# Fitting a helical minibinder to ribosomal protein L31e

A surface rich in arginine and lysine poses a chemical problem. Its charges are long, flexible and comfortable in water, so a binder must compensate for whatever water it displaces. The site considered here, on the 50S ribosomal protein L31e from Thermoprotei, mixes such charges with tyrosines and small residues, mostly on helices.

Target sequence: MAGELQVFRTTLTPTVRGAISKVRRWFYASFYSKVKGEAREVSKENWAKLARMLIEKSNEQGLSDKAGRVTLYYYVKDGVFVPVKAEIEAFEIKPAGKVEITFSP

Starting binder, 78 residues: NYFDESSEEFKEALLGVVAMVVFDRSELGIISKAEAEAIADELLELVNSGATVEQVIEALKRHFSDFDEEDFLEELAQ

Predicted structure:
């Protein structure tokens, strides 16, 4: 039975590559560790396809090393992880200033 | 963040990082896919049964002589 559309969003990370790794960590915890049998195998295949797309698109756009986060829209059908859409948000980080504090007792 | 070993959020992080350690070695060709799945099933079941981080680390060391405990703890703390 197909469930409602669900959303997983990473925290902001120093690199988009790191955000993709957090989605991978979440996938293993949510699907691989809790589901067995054929549903797990299909979920692994779906994850592998999603992971390739995330990596390829972020590299293609030059975003892999930028700060960012990933938002993943998915549903679960009979224990199977079914991704629908993912959004990669990437940010340029610039220095805002530097303050030196010398300790004095 | 603190290692609150009783939190559901910590347990999910532990499950994920353990799986990543195992499957990274399969992706690099160090162990086969079948070996990785067997080891992951064992370790994830250990975590799900309530094992402490120390017990999980000991199990990882038994499976992987090159296991880097400091790197594992850093990943877990993120």
């Amino acid at each position: 039975m197909a469930g409602e559309l669900q959303v997983f969003r990473t925290t902001l990370t120093p690199t988009v590559r790191g955000a993709i790794s957090k989605v991978r960590r979440w996938f293993y915890a949510s699907f691989y560790s809790k589901v067995k049998g054929e549903a797990r195998e299909v979920s692994k295949e779906n994850w592998a396809k999603l992971a390739r797309m995330l990596i390829e698109k972020s590299n293609e756009q030059g975003l892999s090393d930028k700060a960012g986060r990933v938002t993943l829209y998915y549903y679960v059908k009979d224990g199977v992880f079914v991704p629908v859409k993912a959004e990669i948000e990437a940010f340029e980080i610039k220095p805002a200033g530097k303050v030196e504090i010398t300790f004095s007792p | 963040n603190y290692f609150d070993e009783s939190s559901e959020e910590f347990k999910e992080a532990l499950l994920g990082v353990v799986a990543m350690v195992v499957f990274d070695r399969s992706e690099l060709g160090i162990i086969s896919k079948a070996e990785a799945e067997a080891i992951a099933d064992e370790l994830l079941e250990l975590v799900n049964s309530g094992a402490t981080v120390e017990q999980v680390i000991e199990a990882l060391k038994r499976h992987f002589s090159d296991f880097d405990e400091e790197d594992f703890l850093e990943e877990l703390a993120q």

At the outset, binder helix 1 lay against target Arg24, Arg25, Tyr28, Ala29 and Tyr32. Helix 2 reached target Tyr32, Ser33, Arg40 and Lys44, while helix 4 met target Arg25. All structures and binding effects here were computed rather than measured, and could be mistaken.

Each mutant was made from the best design so far and compared with it. Residues belong to the binder unless labelled as the target's.

## Mutant 1

In terms of predicted binding, Ala13→Val/Leu15→Met/Ala40→Asn/Gln78→Leu was a step backward from the starting design, and it was dropped. Leu15 had rested against target Ala29 and Ser33. The other positions had only grazed the target: Ala13 at Arg25, Ala40 at Tyr32, and Gln78 at Lys22 and Arg25. The mutant had no reliable modelled placement, so its contacts could not be read and no single substitution could be blamed.

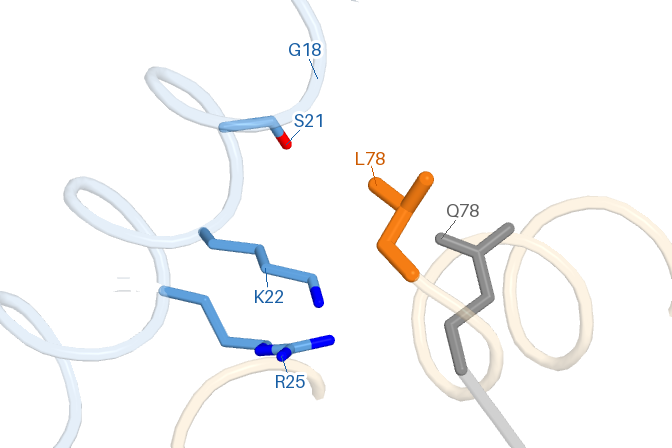
Gln78→Leu near target Lys22 and Arg25, with the old side chain gray, the new one orange and target residues blue. Each close-up shows one of several predicted models, with close polar atoms joined by dashes; the text follows the consensus of the predictions, so the two can differ.

## Mutant 2

Due to Met20→Asp/Glu37→Thr, the predicted interaction was severely undermined, and neither was kept. Met20 had nestled among target Arg24, Arg25 and Tyr28. Glu37 had formed a salt bridge with target Lys44, though close to the like charge of target Glu41. No dependable binding arrangement emerged. Aspartate may seem a natural partner for arginines, but it cannot cover their hydrocarbon stems or a tyrosine ring as methionine can. That loss plausibly contributed, although it was not tested alone.

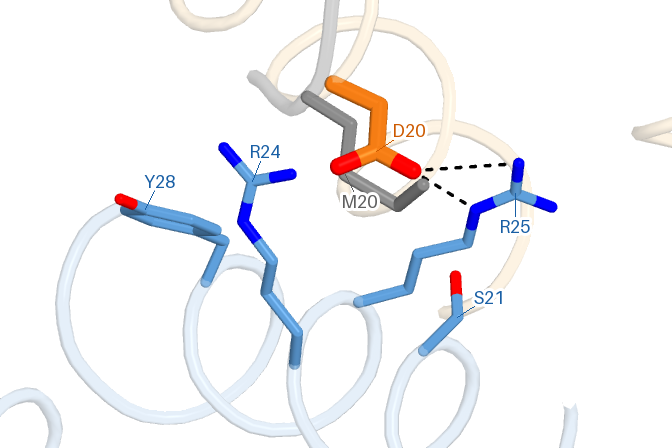
Met20→Asp beside target Arg24, Arg25 and Tyr28.

## Mutant 3

Leu15→Asn/Phe23→Leu/Gln78→Phe rendered the binder far less sticky in the prediction and was discarded. The mutant could not be placed with confidence. Asparagine put a polar amide where Leu15 had covered target Ala29 and Ser33, and leucine removed the ring that had lain against target Tyr28 and Tyr32. Either could have weakened the packing of helix 1, and the bulky new terminal residue may also have mattered.

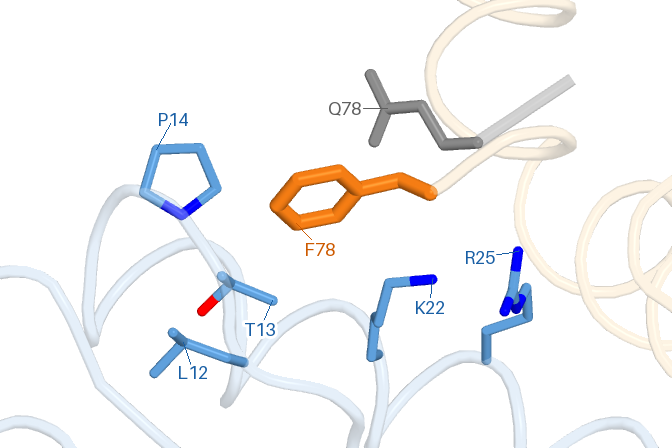
Gln78→Phe with target Pro14, Lys22 and Arg25 among its neighbours.

## Mutant 4

The binder with Asp41→Asn was a far weaker predicted hit than the starting design and was set aside. Asp41, on helix 2, had formed a salt bridge with target Arg40, and without it no convincing complex was modelled. Asparagine keeps nearly the same size and shape but has no charge. This single substitution therefore suggested that the negative charge itself mattered.

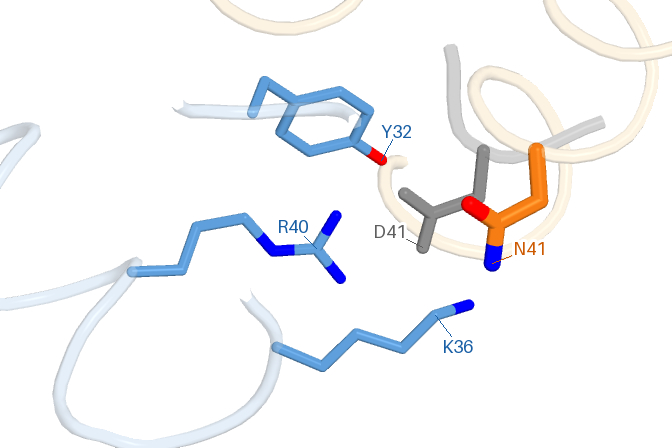
Asp41→Asn near target Tyr32, Lys36 and Arg40.

## Mutant 5

The Glu45→Asp mutant was predicted to gain affinity and became the best design so far. Glu45, on helix 2, had made no persistent contact, whereas Asp45 brushed target Lys36. Binder Lys33 also lost its unfavorable proximity to target Lys44. The shorter side chain may have held its carboxylate more usefully near the lysine, though the direct contact was slight.

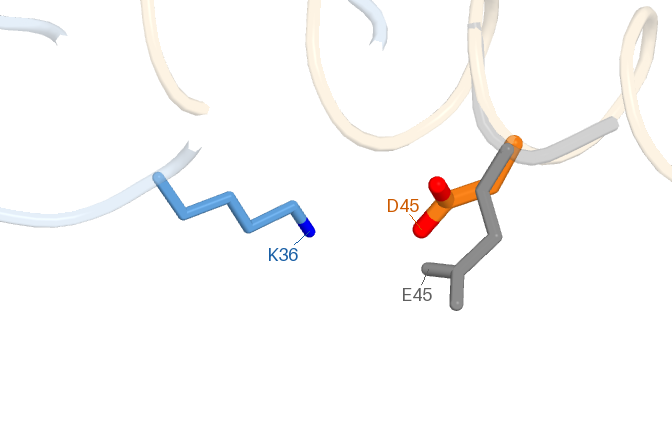
Glu45→Asp beside target Lys36.

## Mutant 6

Consider Ala13→Phe/Leu15→Phe/Ala19→Ser/Leu44→Ile. Relative to the best design so far, predicted affinity was sharply lowered, and the set was rejected. Leu15 had fitted against target Ala29 and Ser33, Ala19 against target Tyr28, and Leu44 against target Tyr32 and Ser33. With added rings, a hydroxyl and altered branching, the binder found no trustworthy placement. Crowding was a possible cause, but the individual effects could not be separated.

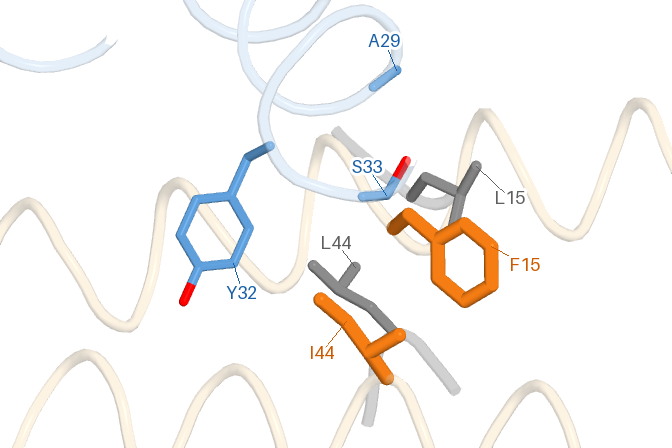
Leu44→Ile and Leu15→Phe around target Ala29, Tyr32 and Ser33.

## Mutant 7

In terms of predicted binding, Ala13→Ser/Asp45→Leu was a large step backward and was not retained. Ala13 had lightly touched target Arg25, and Asp45 target Lys36; the mutant's position on the target remained uncertain. Leucine offers no charge to a lysine, which could explain the loss, but this pair alone could not clear the serine.

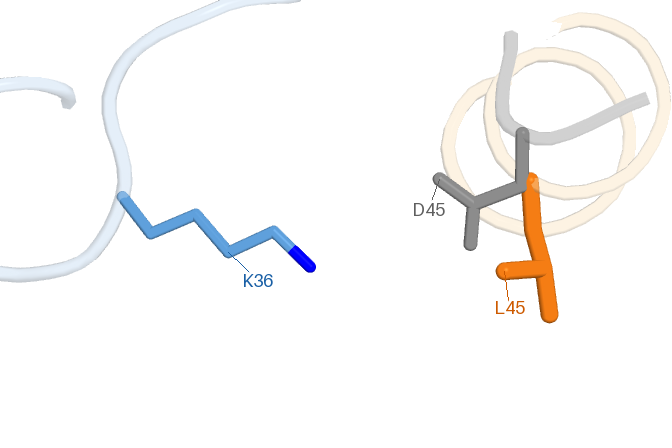
Asp45→Leu beside target Lys36.

## Mutant 8

Due to Glu54→Lys/Asp71→Ala, the predicted interaction was reinforced, and both were carried forward. Neither position 54 on helix 3 nor position 71 on helix 4 had a lasting target contact before or after, and a backbone hydrogen bond from Gln78 to target Lys22 was lost. The contacts did not explain the gain. Nor did overall charge attraction, since the binder became less negative against a positive site.

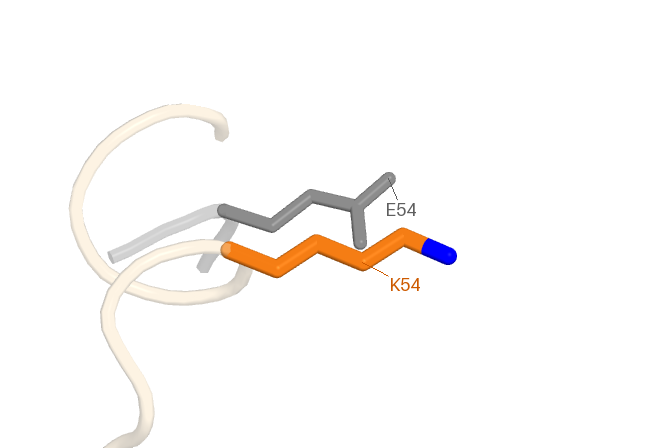
Glu54→Lys, with no target residue close enough to be drawn.

## Mutant 9

Gly16→Val made the binder much less sticky in the model, so glycine stayed. Gly16, on helix 1, had sat just within reach of target Arg25, Tyr28 and Ala29. With valine, no credible complex was obtained. Glycine lets a helix approach its partner closely, and a branched side chain probably had no room here. Sparse contacts need not mean space to fill.

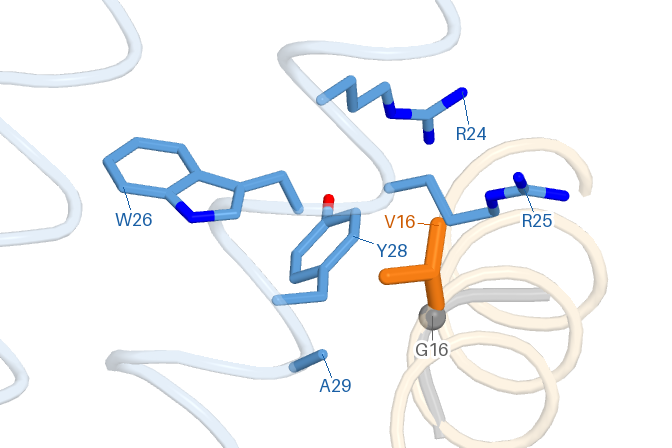
Gly16→Val laid onto the earlier design's pose, near target Arg25, Tyr28 and Ala29.

## Mutant 10

The binder with Ala13→Ser/Ala19→Pro/Glu75→Arg/Gln78→Asn was a stronger predicted hit and became the best design so far. Ser13 turned a glancing contact with target Arg25 into a hydrogen bond, and Pro19 extended the packing on target Tyr28 to Tyr32. Asn78 made backbone hydrogen bonds to target Lys22 and Arg25. Arg75 preserved its position's backbone hydrogen bond to target Arg25, although it brought positive charge near target Arg24.

Elsewhere, Leu15 gained a backbone hydrogen bond to target Ser33, Phe23 reached target Lys44, and Ala40 settled on target Tyr32, while Asp45 lost a salt bridge with target Lys36. The credit belonged to the set. Still, serine's presence here made Leu45 the likelier culprit in mutant 7.

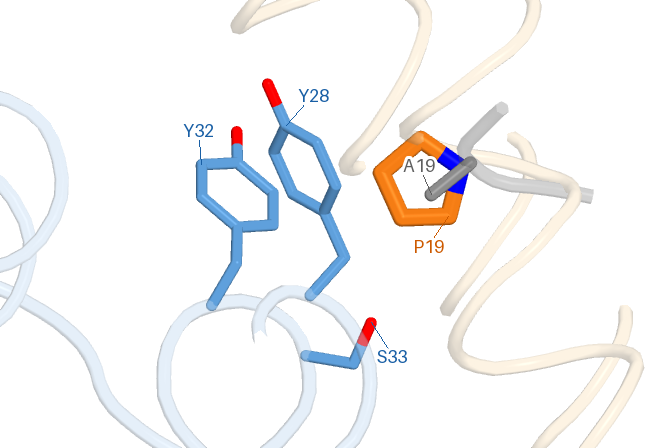
Ala19→Pro beside target Tyr28, Tyr32 and Ser33.

## Mutant 11

The Ser26→Glu/Asn48→Lys mutant was expected to gain affinity, and both substitutions were adopted. Neither original residue had engaged the target consistently. Glu26, on helix 1, now just reached target Lys44, and Lys48, on helix 2, hydrogen-bonded to the backbone of target Ser33. Lysine's length and donor group suit an exposed loop carbonyl. These additions may have outweighed the loss of Pro19 and Ala40 packing against target Tyr32.

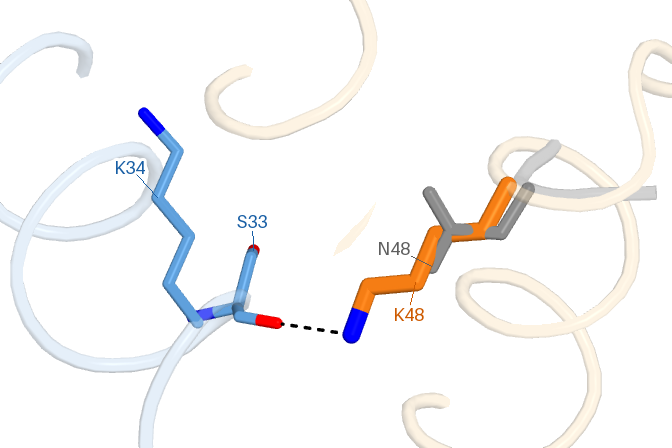
Asn48→Lys near target Ser33 and Lys34.

## Mutant 12

Consider Val21→Ala/Arg25→His/Val53→Leu. Predicted affinity was raised, and this mutant became the best design so far. None of these positions, on helices 1 and 3, held a target contact in either form, so the interface offered no explanation. Alanine and leucine suit helices better than valine does, and an effect on the binder's own fold was one possibility.

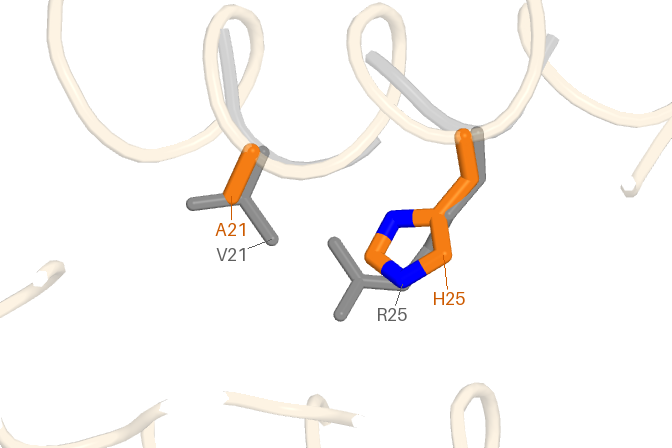
Val21→Ala and Arg25→His on the binder, with no target residue near enough to be drawn.

## Mutant 13

In terms of predicted binding, Glu12→Met/Pro19→Ala was neither a clear gain nor a clear loss, and it was not adopted. Met12 still leaned on target Ala29 but gave up glutamate's salt bridge with target Lys34. Ala19, like proline, lay against target Tyr28. Lys48 added packing on target Ser33, while hydrogen bonds from Ser13, Leu15 and Met20 disappeared. The salt bridge and the proline thus appeared dispensable, unless opposing effects cancelled.

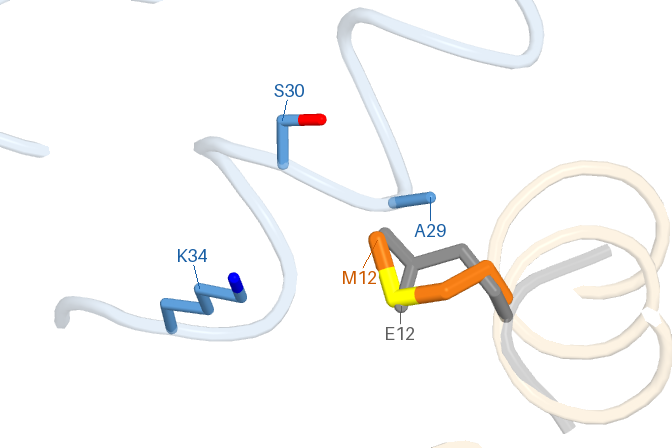
Glu12→Met beside target Ala29, Ser30 and Lys34.

## Mutant 14

Due to Phe23→Ile/Lys33→Arg/Ala40→Ile/Asp41→Gln, the modelled interaction was badly undermined, and the set was dropped. Ile23 kept contact with target Tyr28 and Tyr32 but no longer reached target Lys44. Lys33 had paired with target Glu41, whereas Arg33 sat near the like charge of target Lys44. Gln41 traded the salt bridge with target Arg40 for a hydrogen bond to target Lys36, and Glu27 lost its bridge to target Arg24.

Extra packing of Ile40 and Pro19 on target Tyr32 evidently did not compensate. Neutralizing position 41 echoed mutant 4, but was only one possible cause.

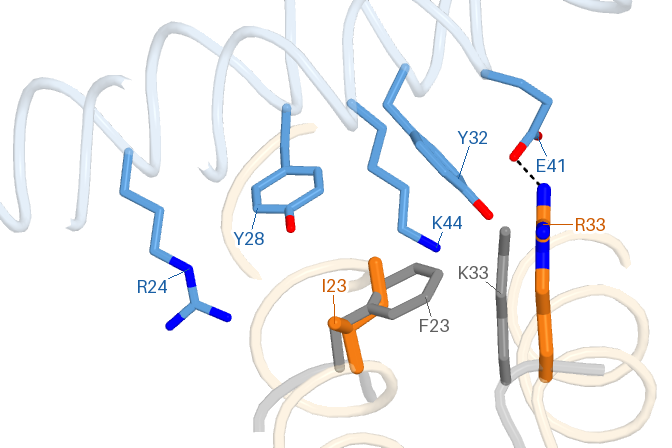
Phe23→Ile and Lys33→Arg among target Tyr28, Tyr32, Glu41 and Lys44.

## Mutant 15

Phe23→Gln rendered the binder less sticky in the prediction, and phenylalanine was retained. Its ring had spanned target Tyr28, Tyr32 and Lys44. Glutamine still met target Tyr28 and hydrogen-bonded to target Lys44, but let go of target Tyr32. Pro19 and Ala40 moved against that tyrosine and Glu26 gained a salt bridge with target Lys44, while Ser13 and Met20 lost hydrogen bonds. A broad aromatic face seemed worth more here than the new polar contacts.

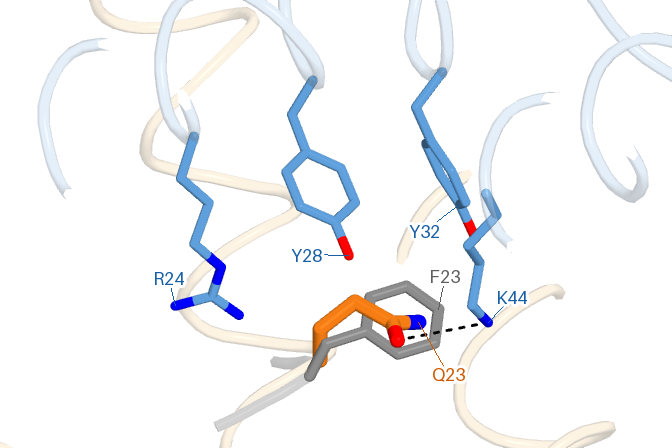
Phe23→Gln near target Tyr28, Tyr32 and Lys44.

## Mutant 16

The binder with Glu37→Tyr/Ala40→Tyr/Leu76→Tyr was a much weaker predicted hit and was discarded. Glu37 and Ala40 had only skimmed target Tyr32, and Leu76 target Arg25. Each tyrosine made firmer contact: Tyr37 lay against and hydrogen-bonded to target Glu41, Tyr40 pressed on target Tyr32, and Tyr76 made a backbone hydrogen bond to target Arg25. However, Glu12 lost its packing on target Ala29, and Ser13 and Leu15 lost their hydrogen bonds. The added bulk may have nudged helix 1 out of place.

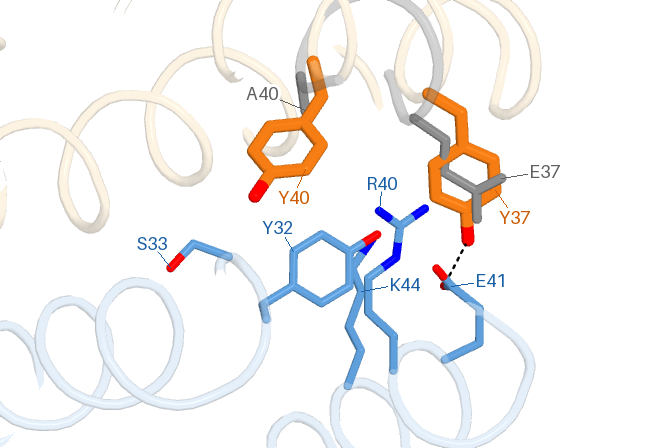
Glu37→Tyr and Ala40→Tyr near target Tyr32, Arg40, Glu41 and Lys44.

## What the predictions favor at this site

The best design overall was mutant 12, which accumulated the substitutions of mutants 5, 8, 10, 11 and 12. It was predicted to bind far better than the starting design, with a confidently modelled interface.

Final sequence: NYFDESSEEFKESLLGVVPMAVFDHEELGIISKAEAEAIADELLDLVKSGATLKQVIEALKRHFSDFDEEAFLERLAN

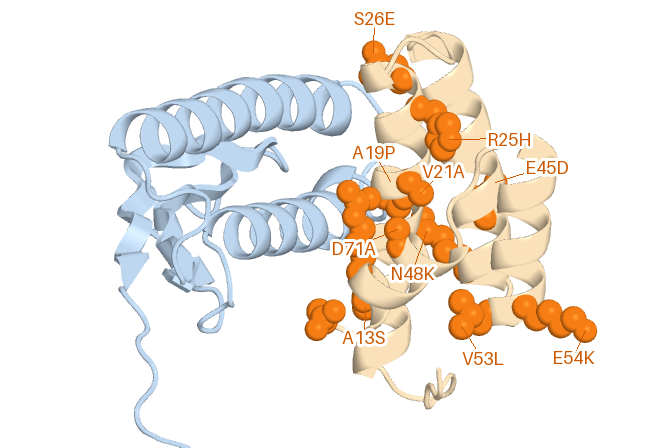
The final complex, with the target pale blue, the binder pale orange and side chains that differ from the start as orange spheres.

The predictions favored a closely fitted, largely nonpolar face on helix 1. Single substitutions supported glycine at 16 and an aromatic ring at 23, spanning target Tyr28 and Tyr32. Leu15, Val17, Met20 and helix 2's Leu44 completed the packing, though none was tested alone. Either alanine or proline appeared to serve at 19.

Around that patch, they favored well-placed charges. The evidence was clearest for Asp41 opposite target Arg40 and for aspartate over glutamate at 45. Asp24 and Glu27 paired with target Arg24, and Lys33 with target Glu41. Ser13, Lys48 and Asn78 added hydrogen bonds, but arrived only within groups of substitutions, and some gains came from positions away from the interface.

The changes to avoid, by these predictions, were branched bulk at 16, an amide in place of Asp41, and glutamine in place of the ring at 23. With less certainty, they also disfavored short polar residues at 15 and 20, leucine at 45, and several large rings added together at the rim.